Engineer: The target is the protein-export protein SecB from Liberibacter.

Target sequence: MEKKQKQAFTILNQYIKDFSFESPNAPHCFFDIQNQQPTIKINVQVNANTISGADFDVILSFDIEAKNNDKVIFRLELAYSGILRILDCPQEHISQILFVECPQLLFPFVRQIISNTIRDGGFPPLVIDTIDFLKLFQQEKSLIKNKEGLMK

Starting binder: DDYGSITIGFTIIIKNGGVPIEEGLGFEFEFKSKKKKKKYEATFDRLVAEFVANDDDDDDEAFTKFMNDAIISMQKIADASDDDDDN

This is the structural model for those sequences.
Amino acid sequence: MEKKQKQAFTILNQYIKDFSFESPNAPHCFFDIQNQQPTIKINVQVNANTISGADFDVILSFDIEAKNNDKVIFRLELAYSGILRILDCPQEHISQILFVECPQLLFPFVRQIISNTIRDGGFPPLVIDTIDFLKLFQQEKSLIKNKEGLMK
Amino acid sequence: DDYGSITIGFTIIIKNGGVPIEEGLGFEFEFKSKKKKKKYEATFDRLVAEFVANDDDDDDEAFTKFMNDAIISMQKIADASDDDDDN
Repeated sequence: MEKKQKQAFTILNQYIKDFSFESPNAPHCFFDIQNQQPTIKINVQVNANTISGADFDVILSFDIEAKNNDKVIFRLELAYSGILRILDCPQEHISQILFVECPQLLFPFVRQIISNTIRDGGFPPLVIDTIDFLKLFQQEKSLIKNKEGLMK
Repeated sequence: DDYGSITIGFTIIIKNGGVPIEEGLGFEFEFKSKKKKKKYEATFDRLVAEFVANDDDDDDEAFTKFMNDAIISMQKIADASDDDDDN
């Protein structure tokens, strides 16, 4: 008998929504990194926006800052978006699709863009390790229970 | 553009030779329409109260339900006309 095709969602499009790279203290910053590895701070966000009906815009955003002794070596901002259509899916799974499964699918593209951009910026490429989006999603549980993560 | 949004975020800090440190950034929502935002705030506050009242040590299922209800409510409010009565 024919298998029933089961697909919870489809990605209609994916694209760079916003992107910038800056090295404000070049060329002198290249001497600084020869002597000392920079501290790298990475902010990651997942944003899910309603479009209409079953369609959502899921944005995986990175804000990366590399510093030595409070001097900026480089700053990279990337917002990478997927337009998602929820298909044959129980409503009780929508949050995991938007905040776990979709970001997992988008992340390899983001990882490559970031690595290539930093290399083209004249620095050793930064390859971000695997991100556990399920863990990120579940961390919000305790923040909400303690009311620390709610907007005031 | 008459959408709603929910944001989840975290920070990874990598120091010289150190282990990455993860921090949660929190949970935000917004709407372009002030009327829709006010309507959603009332619903969201109720959903938070219901979730917080669940006194279970391992409540991943309750959290998932909370998040699903929050998204479904946002979707319905975003799709509604601003001309709709509040009553």

All structures and binding outcomes here are computed, not measured.

Suppose someone mutates binder asparagine 16 to valine. Would that be an upgrade?

Analyst: No, a predicted downgrade. This loop residue goes from grazing the target's Gln37 and Pro38 to resting against Gln37, while binder Asp79 loses its hydrogen bond to the target's Gly53 backbone. The local contacts don't explain the decline.

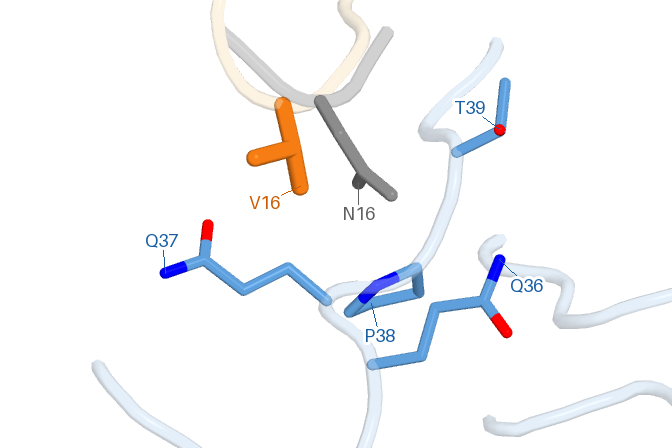
Asparagine 16 to valine near target Gln37 and Pro38, with the old side chain gray, the new one orange and target residues blue. These views use one predicted model apiece and draw its polar contacts as dashes; the description keeps to bonds found in a majority of the models.

Engineer: Does the asparagine 68 to aspartate mutant bind more tightly than the running best?

Analyst: Yes, it is predicted to. In the binder's second helix, Asn68 hydrogen-bonds to the target's Ser95 and Glu92 backbone. Aspartate keeps Ser95 and trades Glu92 for bonds to His93 and the Ile94 backbone. A carboxylate probably suits this cluster of hydrogen-bond donors. This becomes the running best.

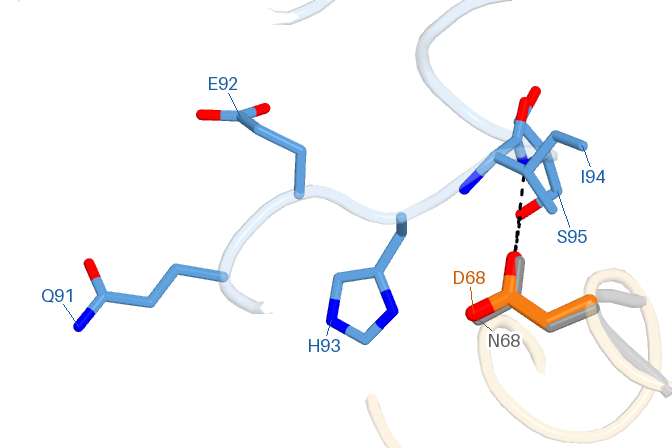
Asparagine 68 to aspartate beside target Glu92, His93, Ile94 and Ser95.

Engineer: Does phenylalanine 27 to isoleucine favour or disfavour binding?

Analyst: Neither, in the model. This second-strand residue gives up contact with the target's Ile144 and a backbone bond with Met151, and leans on Glu140 instead. Phenylalanine stays.

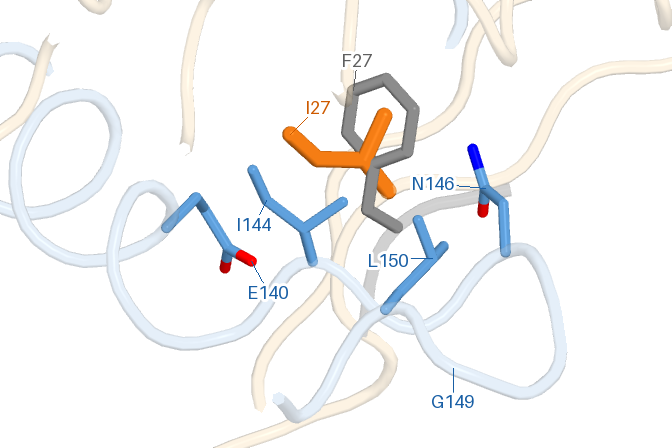
Phenylalanine 27 to isoleucine near target Glu140 and Ile144.

Engineer: Does phenylalanine 63 to valine compromise recognition?

Analyst: Yes, predicted recognition suffers. From the second helix, the ring spans the target's Phe137, Glu140 and Lys141. Valine no longer reaches Glu140, and binder Asp60 loses its salt bridge to Lys141. It seems too small to cover this helical surface.

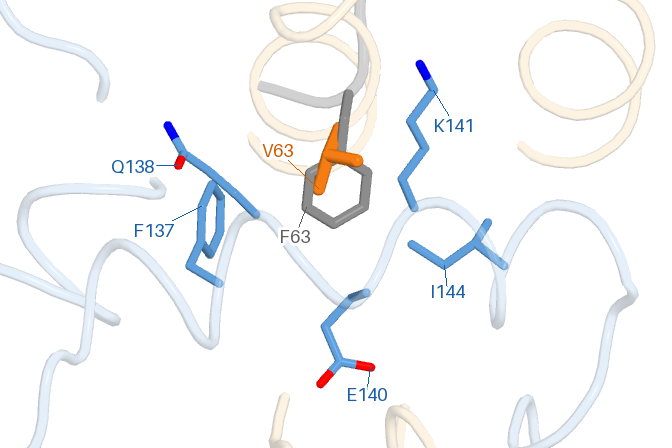
Phenylalanine 63 to valine against target Phe137, Glu140 and Lys141.

Engineer: Good or bad for binding: aspartate 45 to glutamate?

Analyst: Neither, by prediction. The first-helix aspartate forms a salt bridge with the target's Lys152, whereas glutamate finds no lasting partner. That bridge appears dispensable, though Asp45 stays.

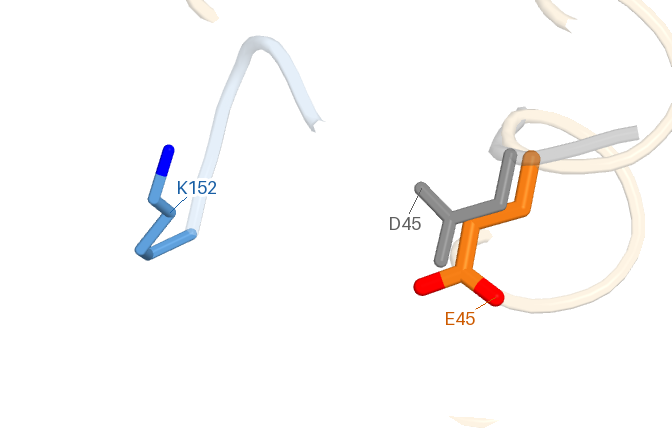
Aspartate 45 to glutamate near target Lys152.

Engineer: Would isoleucine 8 to valine, together with aspartate 60 to tyrosine, be an upgrade?

Analyst: No, a computed downgrade. In the first strand, valine preserves the backbone pairing with target Val46 and contact with Phe99 and Glu140. In the second helix, tyrosine lies against the target's Gln138 and Lys141 but forfeits the Lys141 salt bridge. Losing that charge may matter, but neither mutation is tested alone.

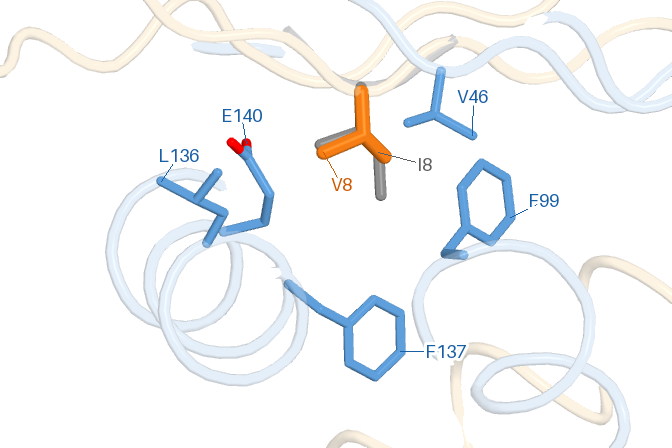
Isoleucine 8 to valine among target Val46, Phe99 and Glu140.

Engineer: Does the methionine 67 to tyrosine mutant bind more tightly?

Analyst: No, predicted binding is far weaker. Methionine extends from the second helix to the target's Phe99 and Phe137. Tyrosine touches both and adds Ser95, so lost contact there isn't the explanation. A flexible, nonpolar chain may fit better than a rigid ring with a polar group.

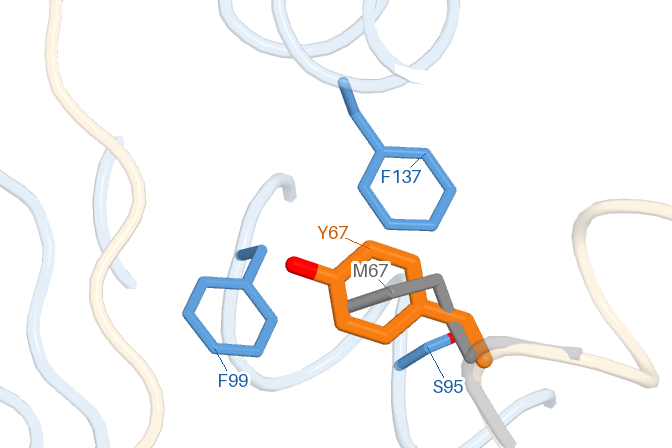
Methionine 67 to tyrosine beside target Ser95, Phe99 and Phe137.

Engineer: Comment on isoleucine 6 to lysine combined with valine 48 to alanine.

Analyst: The pair strongly disfavours modelled binding, and the binder shifts position. First-strand Ile6 pairs with the target's Ala48 backbone and contacts Phe99; lysine holds neither. In the first helix, Val48 only brushes target Ile144 and Lys147, while alanine meets Glu148. Putting a charge at a hydrophobic site is the likelier cause, though it isn't isolated.

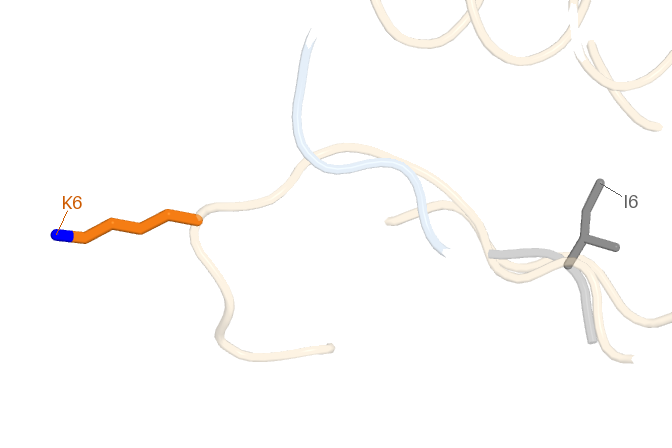
Isoleucine 6 to lysine, with the old binder overlaid on the new pose and no target residue close enough to draw.

Engineer: Does lysine 15 to histidine compromise recognition?

Analyst: No, predicted recognition is unaffected. This first-strand position's contact with target Thr39 loosens, apparently at little cost. Lysine stays.

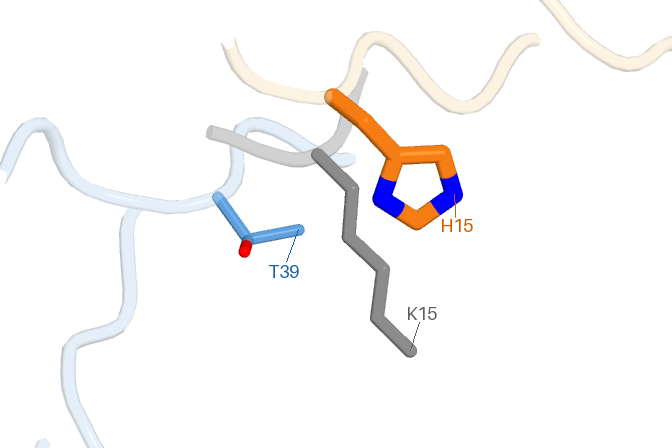
Lysine 15 to histidine beside target Thr39.

Engineer: Good or bad: glycine 26 to serine?

Analyst: Good, by prediction, and it joins the running best. Both residues only skim the target's Glu140 and Leu143, so local contacts don't explain it. Serine may steady the binder's second strand. Elsewhere, binder Asp60 gains contact with target Gln138, and binder Thr64 a backbone bond to Ser95.

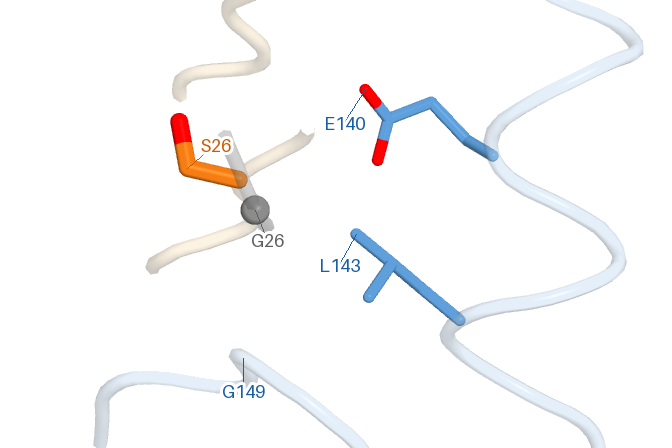
Glycine 26 to serine near target Glu140, Leu143 and Gly149.

Engineer: Suppose we change phenylalanine 29 to leucine. An upgrade?

Analyst: No, more of a wash in the model. The second-strand ring rests on the target's Lys152, and leucine makes no consistent contact. That interaction seems to add little here. Phenylalanine stays.

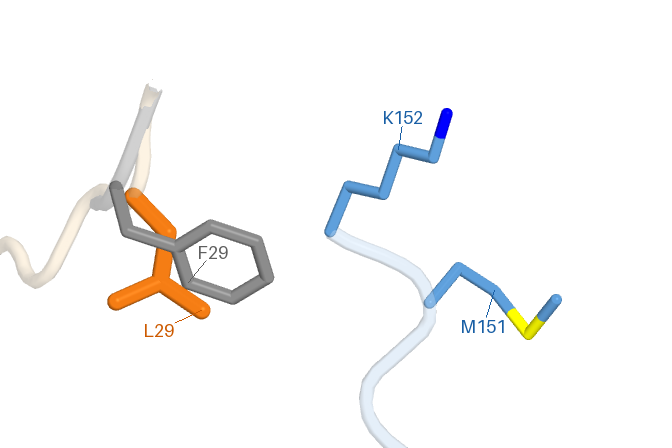
Phenylalanine 29 to leucine near target Met151 and Lys152.

Engineer: With phenylalanine 10 to valine and phenylalanine 27 to isoleucine, is binding tighter?

Analyst: Yes, predicted binding is tighter, and both enter the running best. First-strand Val10 keeps its backbone pairing with target Val44 and contact with Leu136, but loses side-chain contact with Val44 and Ile131. Ile27 trades the target's Leu150 and Met151 for Glu140 and Leu143, keeping Ile144. Binder Ile8 gains target Leu136 and Phe137, so smaller, strand-friendly side chains may let the surfaces settle together. Ile27 alone was neutral in an earlier design, but that doesn't establish Val10 as the cause.

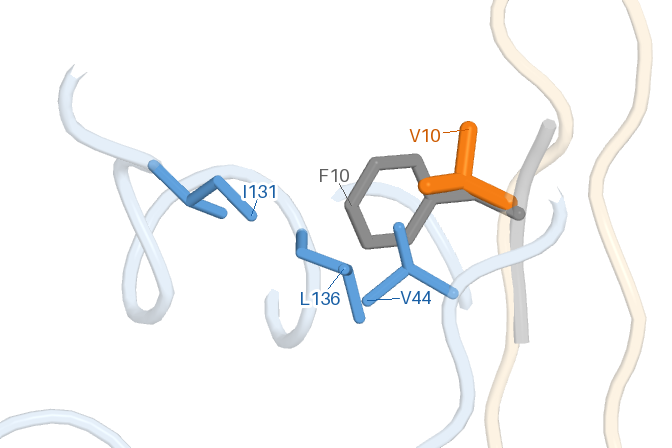
Phenylalanine 10 to valine beside target Val44, Ile131 and Leu136.

Engineer: Does phenylalanine 29 to tyrosine favour or disfavour binding?

Analyst: It disfavours predicted binding. In this running best, Phe29 nestles against the target's Ile144, Leu150 and Met151, with backbone bonds to Leu150 and Lys152. Tyrosine sustains none of these. Its hydroxyl may be unwelcome in that nonpolar patch, which the ring wasn't engaging when leucine proved neutral.

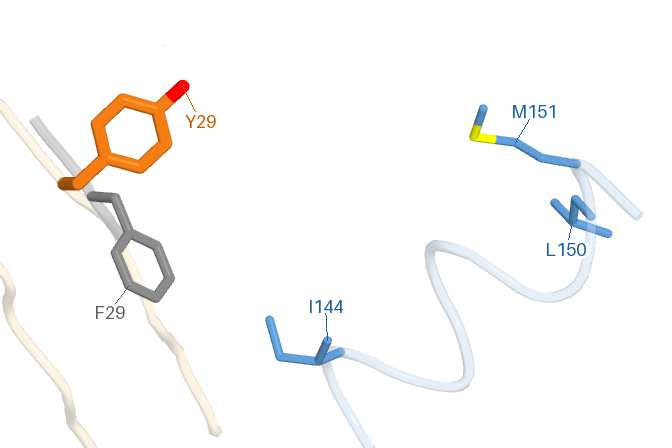
Phenylalanine 29 to tyrosine near target Ile144, Leu150 and Met151.

Engineer: Does isoleucine 8 to phenylalanine compromise recognition?

Analyst: Yes, severely, in the prediction. The ring keeps the target's Val46, Phe99, Phe137 and Glu140 but loses Leu136, while binder Gly9 and Ile27 both lose Glu140. The extra bulk may push the surfaces apart.

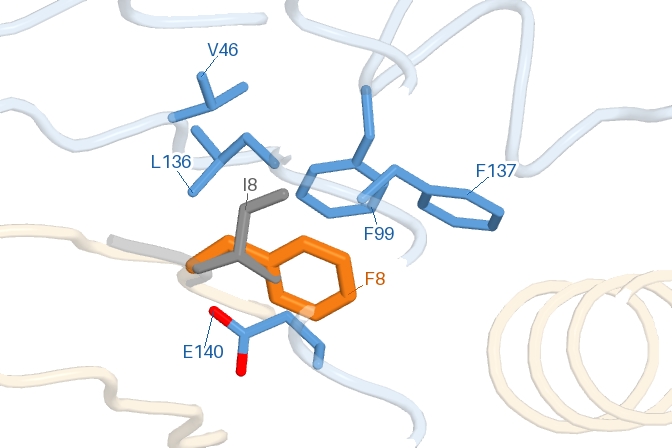
Isoleucine 8 to phenylalanine among target Phe99, Leu136, Phe137 and Glu140.

Engineer: Good or bad: phenylalanine 63 to glutamine with aspartate 68 to serine?

Analyst: Very bad, as modelled. Glutamine retains only target Gln138, abandoning Phe137, Glu140, Lys141 and Ile144. Serine loses the hydrogen bonds to the target's His93, Ile94 and Ser95. Both apparent anchors go at once, so the damage can't be apportioned.

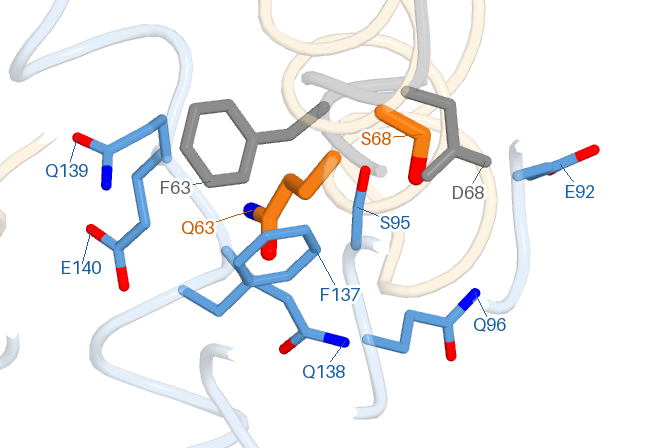
Phenylalanine 63 to glutamine and aspartate 68 to serine near target Ser95, Phe137 and Gln138, with the old binder overlaid on the new pose.

Engineer: Would lysine 15 to glutamate plus methionine 67 to histidine be an upgrade?

Analyst: No, a large predicted downgrade. Position 15 hardly engages target Thr39 either way. His67 keeps the target's Phe137 but swaps Phe99 for Ser95. As with tyrosine, a polar ring may fit poorly here, although the charge reversal at 15 could contribute.

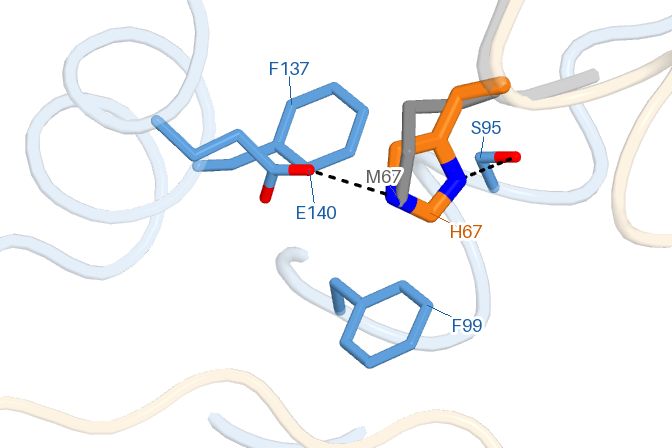
Methionine 67 to histidine near target Ser95, Phe99 and Phe137.

Engineer: Which design is best overall?

Analyst: The one carrying asparagine 68 to aspartate, glycine 26 to serine, phenylalanine 10 to valine and phenylalanine 27 to isoleucine. It is predicted to bind far better than the start, with a confidently modelled interface.

Final binder: DDYGSITIGVTIIIKNGGVPIEEGLSIEFEFKSKKKKKKYEATFDRLVAEFVANDDDDDDEAFTKFMDDAIISMQKIADASDDDDDN

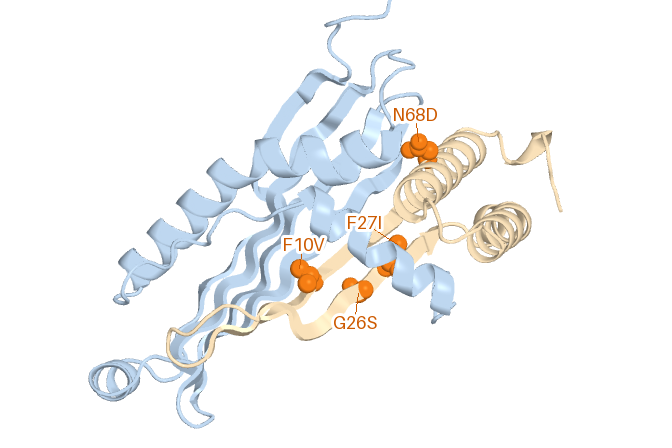
The final complex, with the target pale blue, the binder pale orange and side chains that differ from the start as orange spheres.

Engineer: What does this target want from a binder?

Analyst: The predictions favour a strand that pairs with the target's edge from Ile40 to Thr50, presenting branched, nonpolar side chains: binder Ile6, Ile8 and Val10, facing the target's Phe99, Leu136 and Phe137. On the binder's second helix, they favour a large hydrophobic residue like Phe63, flexible Met67, and Asp68 to accept hydrogen bonds from target residues 93 to 95. Binder Asp60 offers a plausible charge partner for target Lys141. The binder's second strand does well with Ser26, and with Ile27 and Phe29 against the target's Ile144 and its neighbours.

The predictions argue against a bulky ring at binder position 8, polar rings at 29 or 67, shrinking 63 and, less certainly, a charge at 6. Positions 15 and 45 tolerate the mild substitutions tried alone.